# Reading a minibinder interface on a nucleotidyl transferase domain

The target is a polymerase nucleotidyl transferase domain-containing protein, possibly just one domain of it: MSDLPDVEKLERFLKRLLERRGEELEFVVLFGSMARGDWSLWSDYDLLIGLRGEDGKRLIDRMAEFSSEANIEVFPYSRSEWRRMFEELHPLLLEAFEHGIVLWDMGEFSEMRKVFRMWRTSGRVVPWKSGWKIKEV

The starting design is a 79-residue minibinder: RRFRLILEVRPGNDRFVGLIYVDDAEFFPDPDGPFVFPEDPAEEVAREFAEDVDDVPDFEIEPVEYDEDDDLFRIRVRV

Predicted complex (target, then binder):
Amino acid sequence: MSDLPDVEKLERFLKRLLERRGEELEFVVLFGSMARGDWSLWSDYDLLIGLRGEDGKRLIDRMAEFSSEANIEVFPYSRSEWRRMFEELHPLLLEAFEHGIVLWDMGEFSEMRKVFRMWRTSGRVVPWKSGWKIKEV
Amino acid sequence: RRFRLILEVRPGNDRFVGLIYVDDAEFFPDPDGPFVFPEDPAEEVAREFAEDVDDVPDFEIEPVEYDEDDDLFRIRVRV
Repeated sequence: MSDLPDVEKLERFLKRLLERRGEELEFVVLFGSMARGDWSLWSDYDLLIGLRGEDGKRLIDRMAEFSSEANIEVFPYSRSEWRRMFEELHPLLLEAFEHGIVLWDMGEFSEMRKVFRMWRTSGRVVPWKSGWKIKEV
Repeated sequence: RRFRLILEVRPGNDRFVGLIYVDDAEFFPDPDGPFVFPEDPAEEVAREFAEDVDDVPDFEIEPVEYDEDDDLFRIRVRV
């Protein structure tokens, strides 16, 4: 992570985020090309942000509210939203489980990731092309 | 900006799901005009995904849905 482009910018963003909104946050996870290690100098940072509760806003409105840097793209989901993503095996969340770098976590992301790893071991969820094959029981 | 597109195929009891990023220029060919889903590129992606899945003999691409809560488009392939 120390060799990522402009990482000090990400670190400052995270520090400000935690200072200003830390009581609202359940987790913050770096995903996408920066987390996978296949980034270019023009790649954005992709941050999955899980909120502790509900705010009645749409994702696009939260993205605008949380964003402050051009090369940092944020995906801030409410508690009910990221729980539903887990139940439905949303591919963004699966990528975050597989390759994500945890920047902040009160415990919920780690617990979900443990279940995901069990599914990976059992063959219920496997990587396939740029997506996932999921065996429903 | 990038749009996210979720492709889902359900052959039998299995589910295949993928997340694809598409440049907004393909969805807004006129920047002042309405959203235009590029059906041909979307169908091509869905067909390639479905054809790579064993045991998918026939398929039909359902109408594209926009998910306001997740700010993405969903394509379901019916088998």

The binder's second strand pairs with the target strand running from W132 to K135. Beside this pairing, binder I6, V17 and L19 cover a nonpolar patch around target P91 and L92, while binder F16, F49 and V53 gather around target W128. On the binder's first strand, R2 forms salt bridges with target D46 and E73, and R4 reaches target F75 and Y77.

All structures and outcomes here are computed, with effects on binding judged from predicted complexes rather than measured. Each variant makes replacements in the working design, the best binder so far, and they carry forward only if it is predicted to improve on that design.

## 1. D69→W/D71→Q/L72→E

Binder D69, in a loop, only grazes target L59. On the fourth strand, D71 lightly touches target L59 and I60, and L72 brushes target H90.

Relative to the starting design, these replacements strengthen the predicted association and are kept. W69 lies against target G56, K57 and R58, with hydrogen bonds to the L59 backbone and to E81. Q71 rests on target I60, and E72 hydrogen-bonds to target H90. Together, these firmer contacts probably outweigh a new, unfavorable approach of binder D70 to target E81.

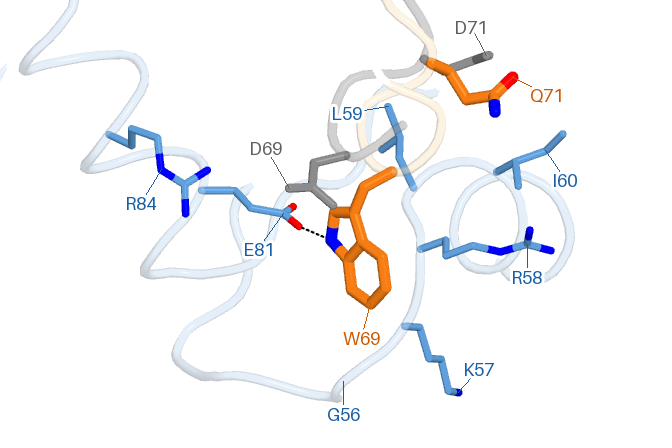
D69→W and D71→Q near target G56 to I60, E81 and R84, with old side chains gray, new ones orange and target residues blue. In every panel, a dashed line is a polar contact in that particular model; the description keeps to bonds found in a majority of the models.

## 2. N13→E/Q71→F

Binder N13, in the loop before the second strand, shares a backbone hydrogen bond with target E136. Q71 lies against target I60.

The pair likely makes a much looser binder than the working design. No reliable complex emerges, so new contacts cannot be read. Repulsion between the new glutamate and target E136 is one possible cause.

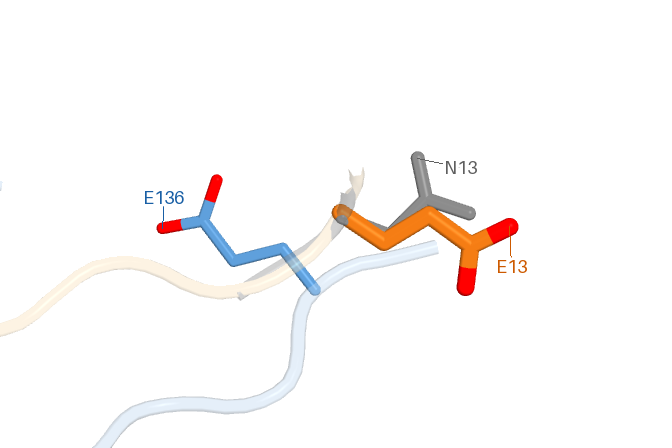
N13→E beside target E136.

## 3. N13→H/Y21→M

Binder N13 bonds to the backbone of target E136, and Y21, on the second strand, leans on target F75.

In predicted binding, this variant is impaired. M21 still meets target F75, but H13 hardly reaches target E136. The lost backbone bond may loosen the end of the strand pairing, since a side chain can influence where its own backbone sits.

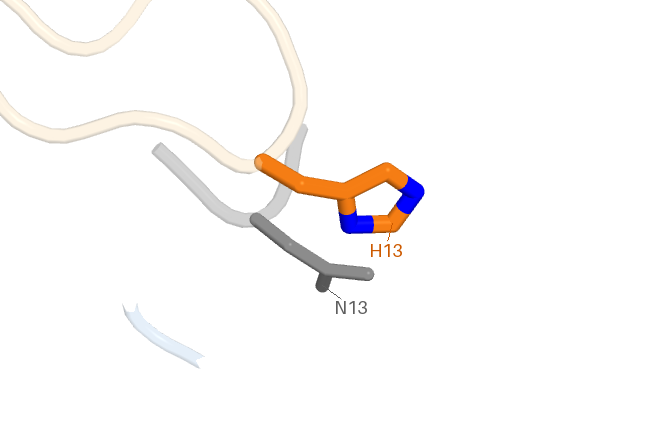
N13→H, with no target residue near enough to draw.

## 4. N13→Q/R15→A/Q71→M

Binder N13 and Q71 contact target E136 and I60, respectively. R15, on the second strand, hydrogen-bonds to the backbones of target E88 and I134 and lies against I134 and E136.

Of the two, the working design is predicted to bind far better. The variant cannot be placed on the target with confidence. Alanine would cover less of target I134, but the effects of the replacements cannot be separated.

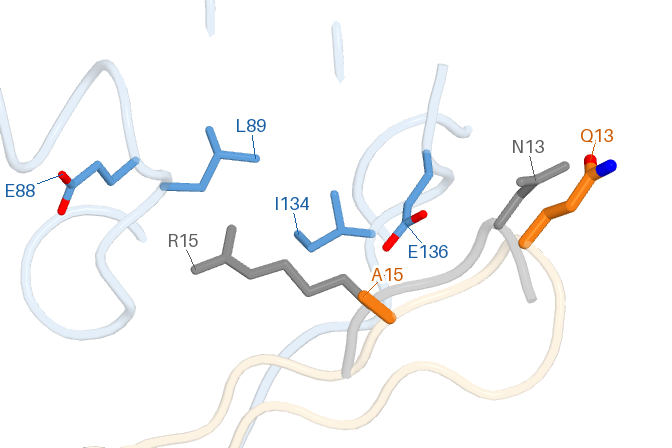
R15→A and N13→Q with target E88, L89, I134 and E136.

## 5. D40→E/V53→I/W69→A/I75→V

Binder D40, in the helix, and I75, on the fourth strand, make no lasting target contact. Loop residue V53 touches target W128, while W69 engages target G56 to L59 and E81.

These replacements strengthen the modelled association and join the working design. A69 gives up nearly all the tryptophan's contacts, I53 stays on target W128, and E40 and V75 remain unengaged. Backbone hydrogen bonds appear from binder E48 and E51 to target K129, and from binder F49 to target W128. Binder D52 eases off that target loop, and binder D70 no longer crowds target E81. The new bonds and reduced repulsion may explain the gain, and the tryptophan appears dispensable.

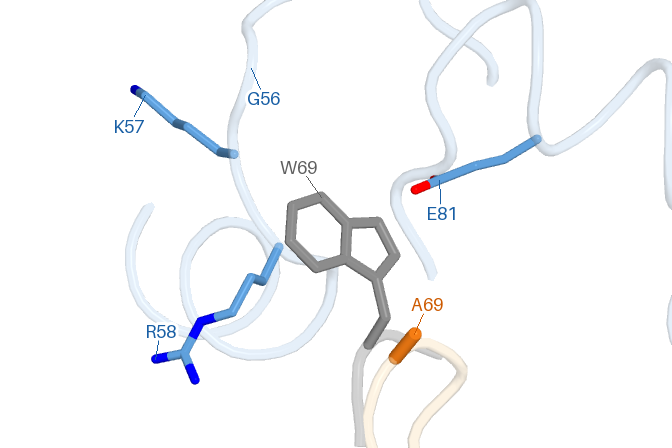
W69→A with target G56, K57, R58 and E81.

## 6. I6→V/R15→L

Binder I6, on the first strand, sits on target P91. R15 contacts target E88, I134 and E136.

The pair likely makes a tighter binder, which becomes the working design. V6 still covers target P91. L15 retains the backbone bond and packing with target I134 while releasing E88 and E136. Leucine plausibly suits this nonpolar neighbor without the cost of ordering a long, charged side chain, though no new contact explains the gain and V6 may contribute.

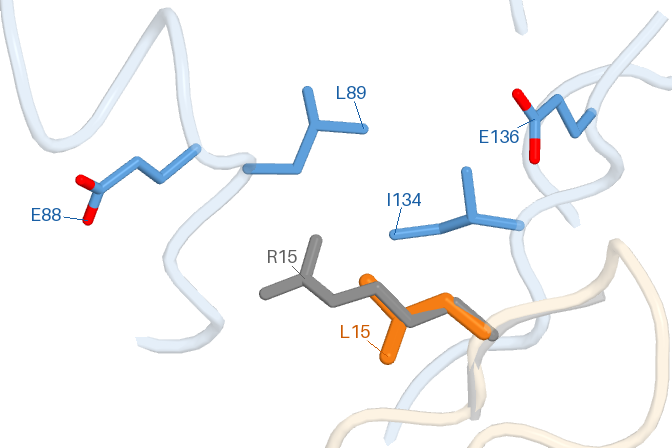
R15→L with target E88, L89, I134 and E136.

## 7. R4→F/Y21→T/D52→R

Binder R4 lies across target F75 and L92 and hydrogen-bonds to Y77. Y21 now only skims target F31 and F75, and loop residue D52 skims target W128.

Predicted binding is severely impaired, and the model finds no dependable arrangement. Phenylalanine cannot supply arginine's hydrogen bond, and R52 would bring positive charge near target K129. Either could matter.

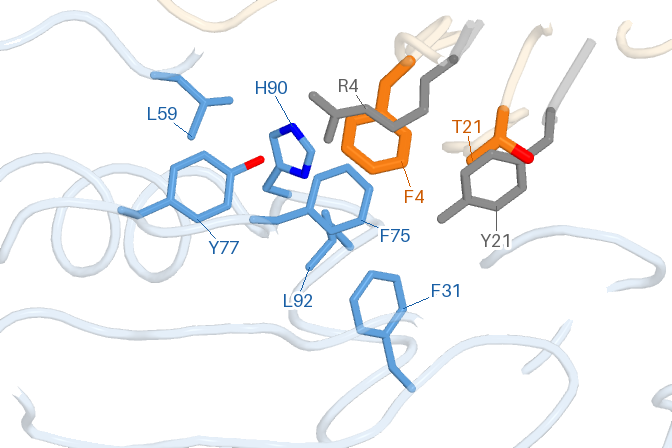
R4→F and Y21→T among target F31, F75, Y77 and L92.

## 8. D52→R/D70→L

Binder D52 has only glancing contact with target W128, whereas D70, in another loop, forms a salt bridge with target R84.

Between this variant and the working design, the prediction strongly favors the working design. L70 settles against target Y77, E81 and M85, while R52 just brushes target K129. The salt bridge is gone, as is binder E48's backbone bond to target K129. The added packing apparently fails to repay these polar losses.

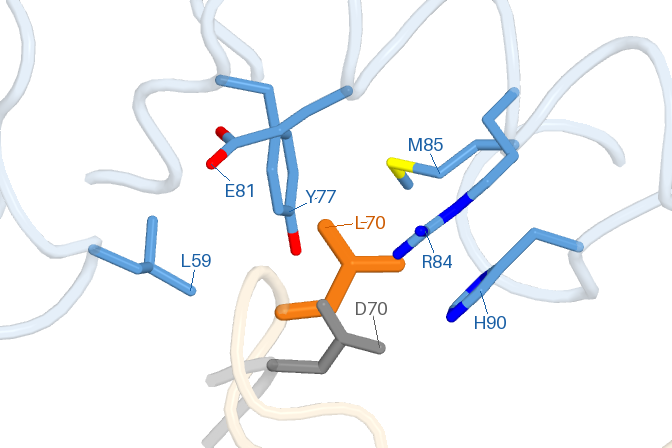
D70→L among target Y77, E81, R84 and M85.

## 9. R2→N/N13→K/A69→I/Q71→V

Binder R2 pairs with target D46 and E73, and N13 bonds to target E136. A69 grazes target L59, while Q71 rests on target L59 and I60.

The replacements greatly weaken the predicted association. I69 gains target R58 and V71 adds target M63, but N2 and K13 have no stable partners. Losing polar anchors at separate parts of the site probably costs more than the new packing returns.

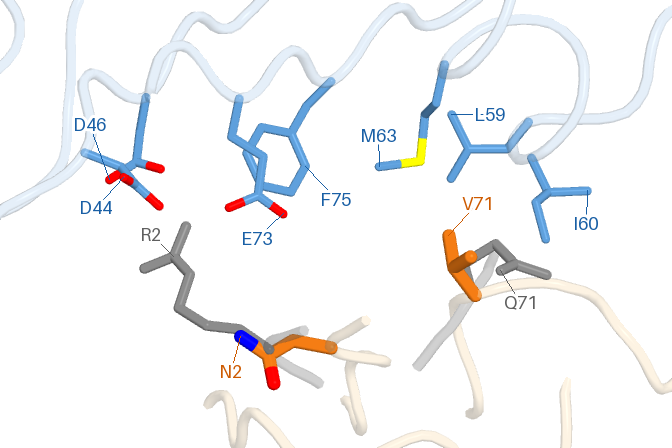
Q71→V and R2→N with target L59, I60, M63, D46 and E73.

## 10. V17→A/A69→I

Binder V17, within the paired strand, packs against target P91 and W132 and bonds to the W132 backbone. A69 scarcely meets target L59.

This pair likely makes a looser binder. A17 preserves the backbone bond and the contact with target P91 but no longer packs against W132. I69 only grazes target L59 and R84. Valine's branched side chain, which also favors strand structure, probably fills this space better than alanine's methyl group.

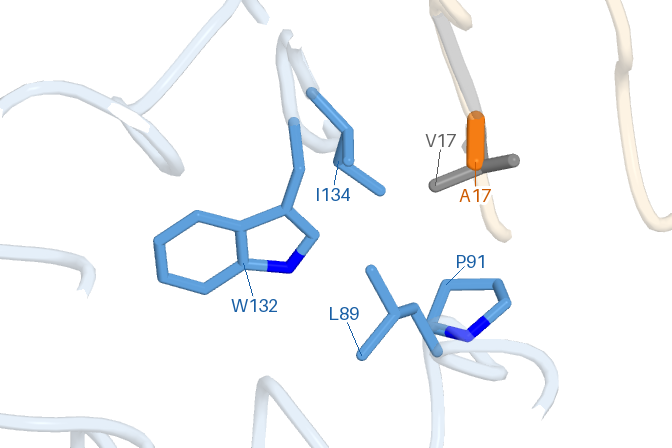
V17→A with target L89, P91, W132 and I134.

## 11. D14→V/V17→A/D52→R

Binder D14, opening the second strand, lightly touches target K133 to E136. V17 sits against target P91 and W132, and D52 brushes target W128.

Computed binding is greatly impaired. V14 packs against target K133 and R52 against target W128 and K129, but A17 keeps only its backbone bond. Binder F49 and E51 lose their backbone bonds to the target's W128 loop. Contacts gained at the edges seem a poor exchange for these losses.

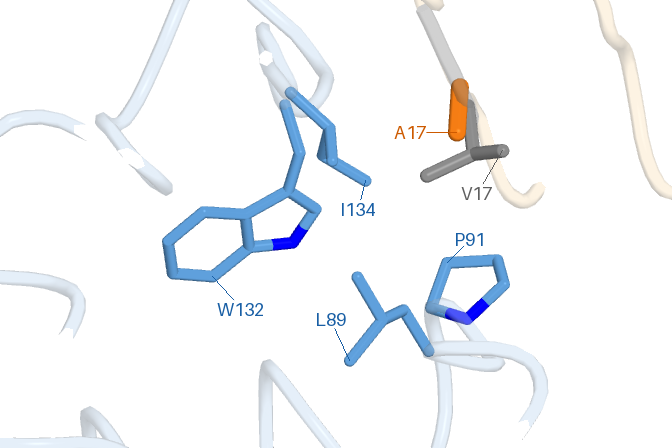
V17→A near target P91, W132 and I134.

## 12. R2→K/L19→F/E48→A/Q71→N

Binder R2 bridges target D46 and E73, and L19 covers target P91 and L92. Helix residue E48 makes a backbone bond to target K129, and Q71 contacts target L59 and I60.

Of the two designs, the working design is expected to bind much better. K2 shifts its salt bridge to target D44 and merely packs against E73. F19 and A48 preserve their predecessors' contacts, N71 makes only faint ones, and binder R4 leaves target F75. Lysine's compact charged tip may be unable to span the acids as arginine's broad guanidinium group does, though the other replacements could share responsibility.

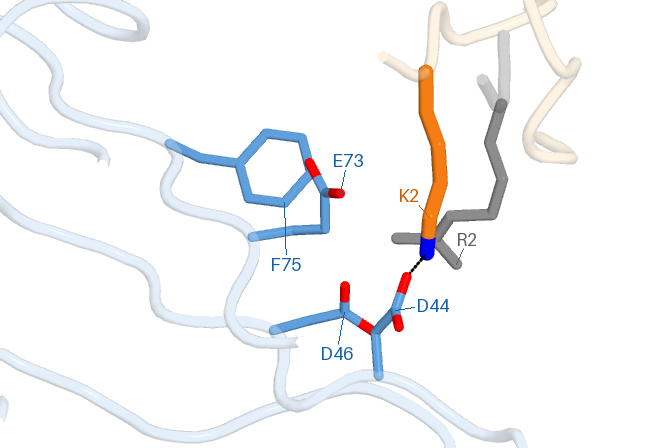
R2→K with target D44, D46, E73 and F75.

## 13. D14→E/E48→F/F49→M/E51→K

Binder D14 skims target K133 to E136. E48 and loop residue E51 make backbone bonds to target K129, while helix residue F49 both bonds to and packs against target W128.

These replacements sharply weaken the predicted association, leaving no trustworthy complex to inspect. Backbone bonds depend on local shape, so changing several side chains at the helix end may disturb its fit to the target loop.

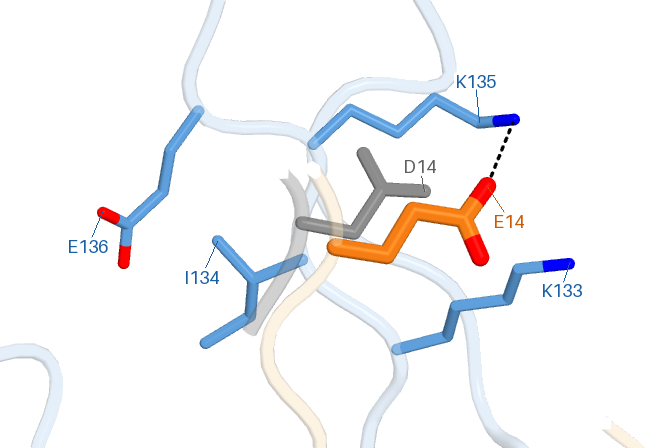
D14→E alongside target K133 to E136.

## 14. R4→F/V17→A

Binder R4 contacts target F75 and L92 and hydrogen-bonds to Y77. V17 rests on target P91 and W132.

The pair likely makes a far looser binder. F4 packs among target F31, F75 and L92 without bonding to Y77, and A17 loses its packing on target W132. Binder R2 also loses its salt bridge to target E73. Arginine may suit position 4 because it combines a nonpolar stem with a hydrogen-bonding tip.

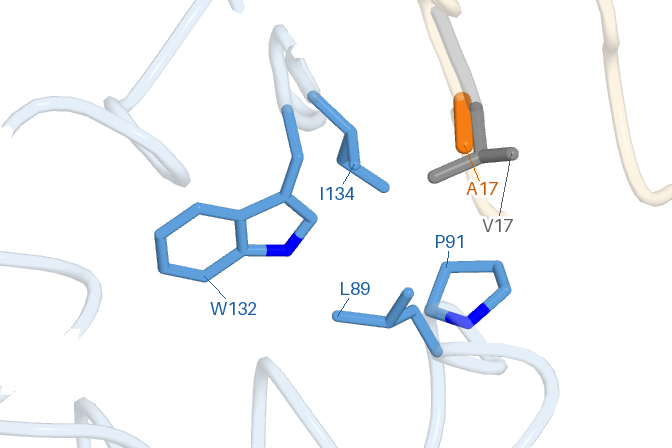
V17→A beside target L89, P91 and W132.

## 15. V17→A/D52→R/D70→L

Binder V17 lies against target P91 and W132, D52 grazes target W128, and D70 pairs with target R84.

Modelled binding is badly impaired. A17 retains only its backbone bond, R52 hardly engages, and L70 trades the salt bridge for packing on target Y77, E81 and M85. Binder N13, E48 and F49 lose backbone bonds to the target. This widespread loosening probably outweighs a new salt bridge between binder R74 and target E88.

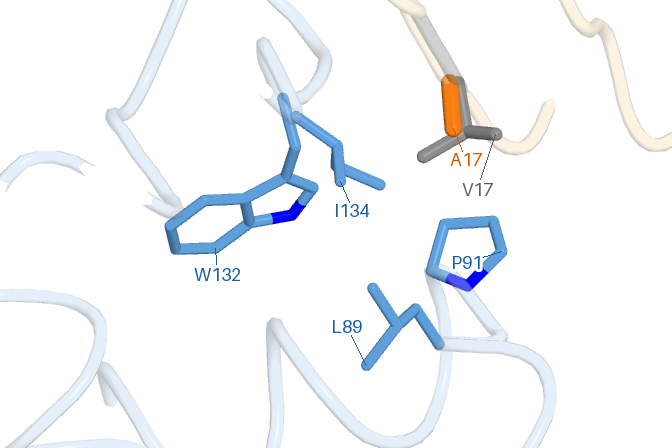
V17→A amid target L89, P91, W132 and I134.

## 16. A69→I/D70→L

Binder A69 just reaches target L59, and its neighbor D70 holds the salt bridge to target R84.

Of the two, the better predicted binder is the working design. I69 meets target E81 and L70 lies against target Y77, E81, R84 and M85, while binder R4 loses target L92. Covering charged residues with nonpolar groups probably displaces water without supplying a charge partner. The decline is milder than in the variants combining D70→L with D52→R, hinting that R52 carries its own cost.

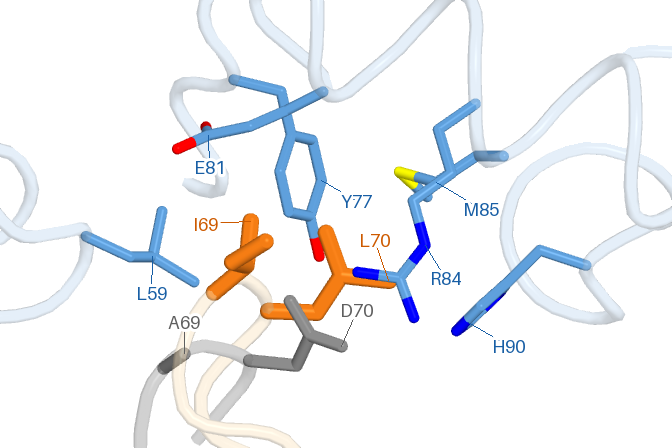
D70→L and A69→I with target L59, Y77, E81, R84 and M85.

## 17. F16→M/I20→K/F49→Y/E72→H

On the binder's second strand, F16 packs against target W128 and K133, and I20 brushes target S130. F49 engages target W128, and E72 hydrogen-bonds to target H90.

Relative to the working design, the computed association is much weaker. No convincing binding arrangement is found, so contacts offer no explanation. Disruption of the aromatic cluster around target W128 is one possibility.

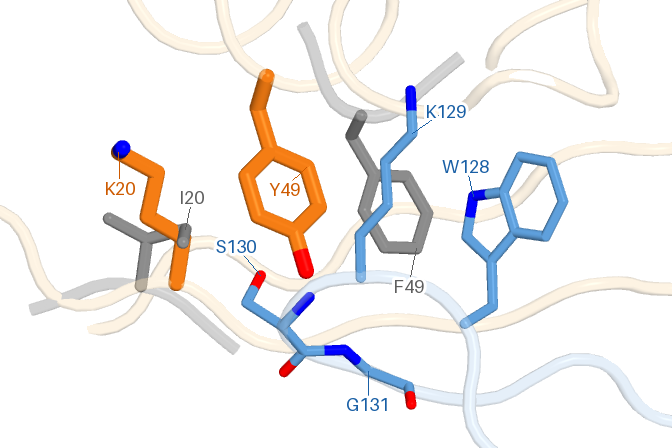
F49→Y and I20→K, laid onto the working design's pose, near target W128 to G131.

## 18. R2→G/F49→L

Binder R2 forms salt bridges with target D46 and E73, and F49 sits against target W128 with a backbone bond to it.

The pair likely makes a much looser binder, whose position on the target is uncertain. Glycine cannot replace the salt bridges and tends to destabilize strands, while leucine offers target W128 no aromatic ring. Both may contribute.

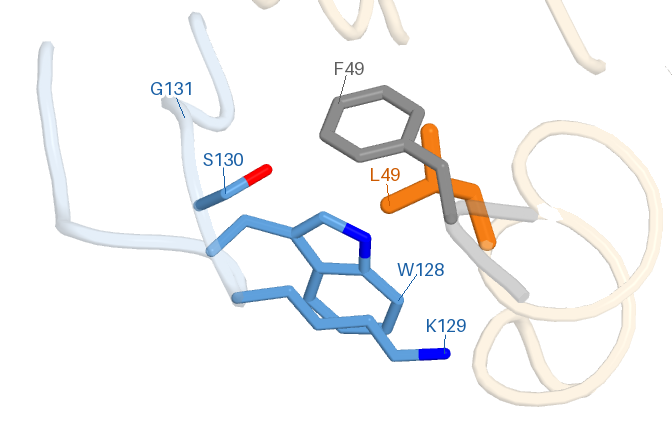
F49→L, laid onto the working design's pose, near target W128 to G131.

## The final design and what the target wants

The best design is variant 6, predicted to bind far better than the start. It carries I6→V/R15→L/D40→E/V53→I/D69→A/D71→Q/L72→E/I75→V.

Its sequence is: RRFRLVLEVRPGNDLFVGLIYVDDAEFFPDPDGPFVFPEEPAEEVAREFAEDIDDVPDFEIEPVEYDEADQEFRVRVRV

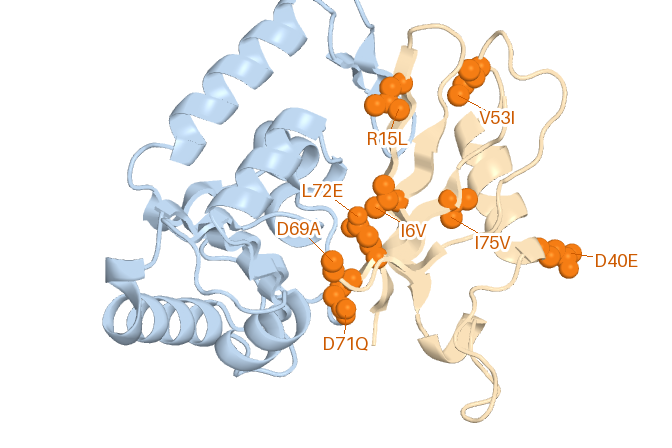
The final complex, with the target pale blue, the binder pale orange and side chains that differ from the start as orange spheres.

Every variant combines replacements, so preferences at single positions are inferences. The predictions favor a binder strand paired through the backbones of N13, L15 and V17 to target E136, I134 and W132. Nonpolar side chains support it: binder L15 on target I134, and binder V6, V17 and L19 around target P91. Target W128 is best served by binder F16, F49 and I53, with the binder's helix end placed to make backbone bonds to target W128 and K129.

Around this core, the predictions favor specific polar partners. Binder R2 meets target D46 and E73, binder R4 bonds to target Y77, and the binder's acidic D70 and E72 face target R84 and H90. Glutamine serves at binder position 71, against target L59 and I60, while alanine suffices at 69.

The changes to avoid are those that recur in variants with weaker predicted binding: replacing binder R2, R4, N13, F49 or Q71, shrinking V17 to alanine, or placing arginine at 52, isoleucine at 69 or leucine at 70. On this target, the predictions favor keeping salt bridges and backbone pairing over trading them for extra nonpolar contact.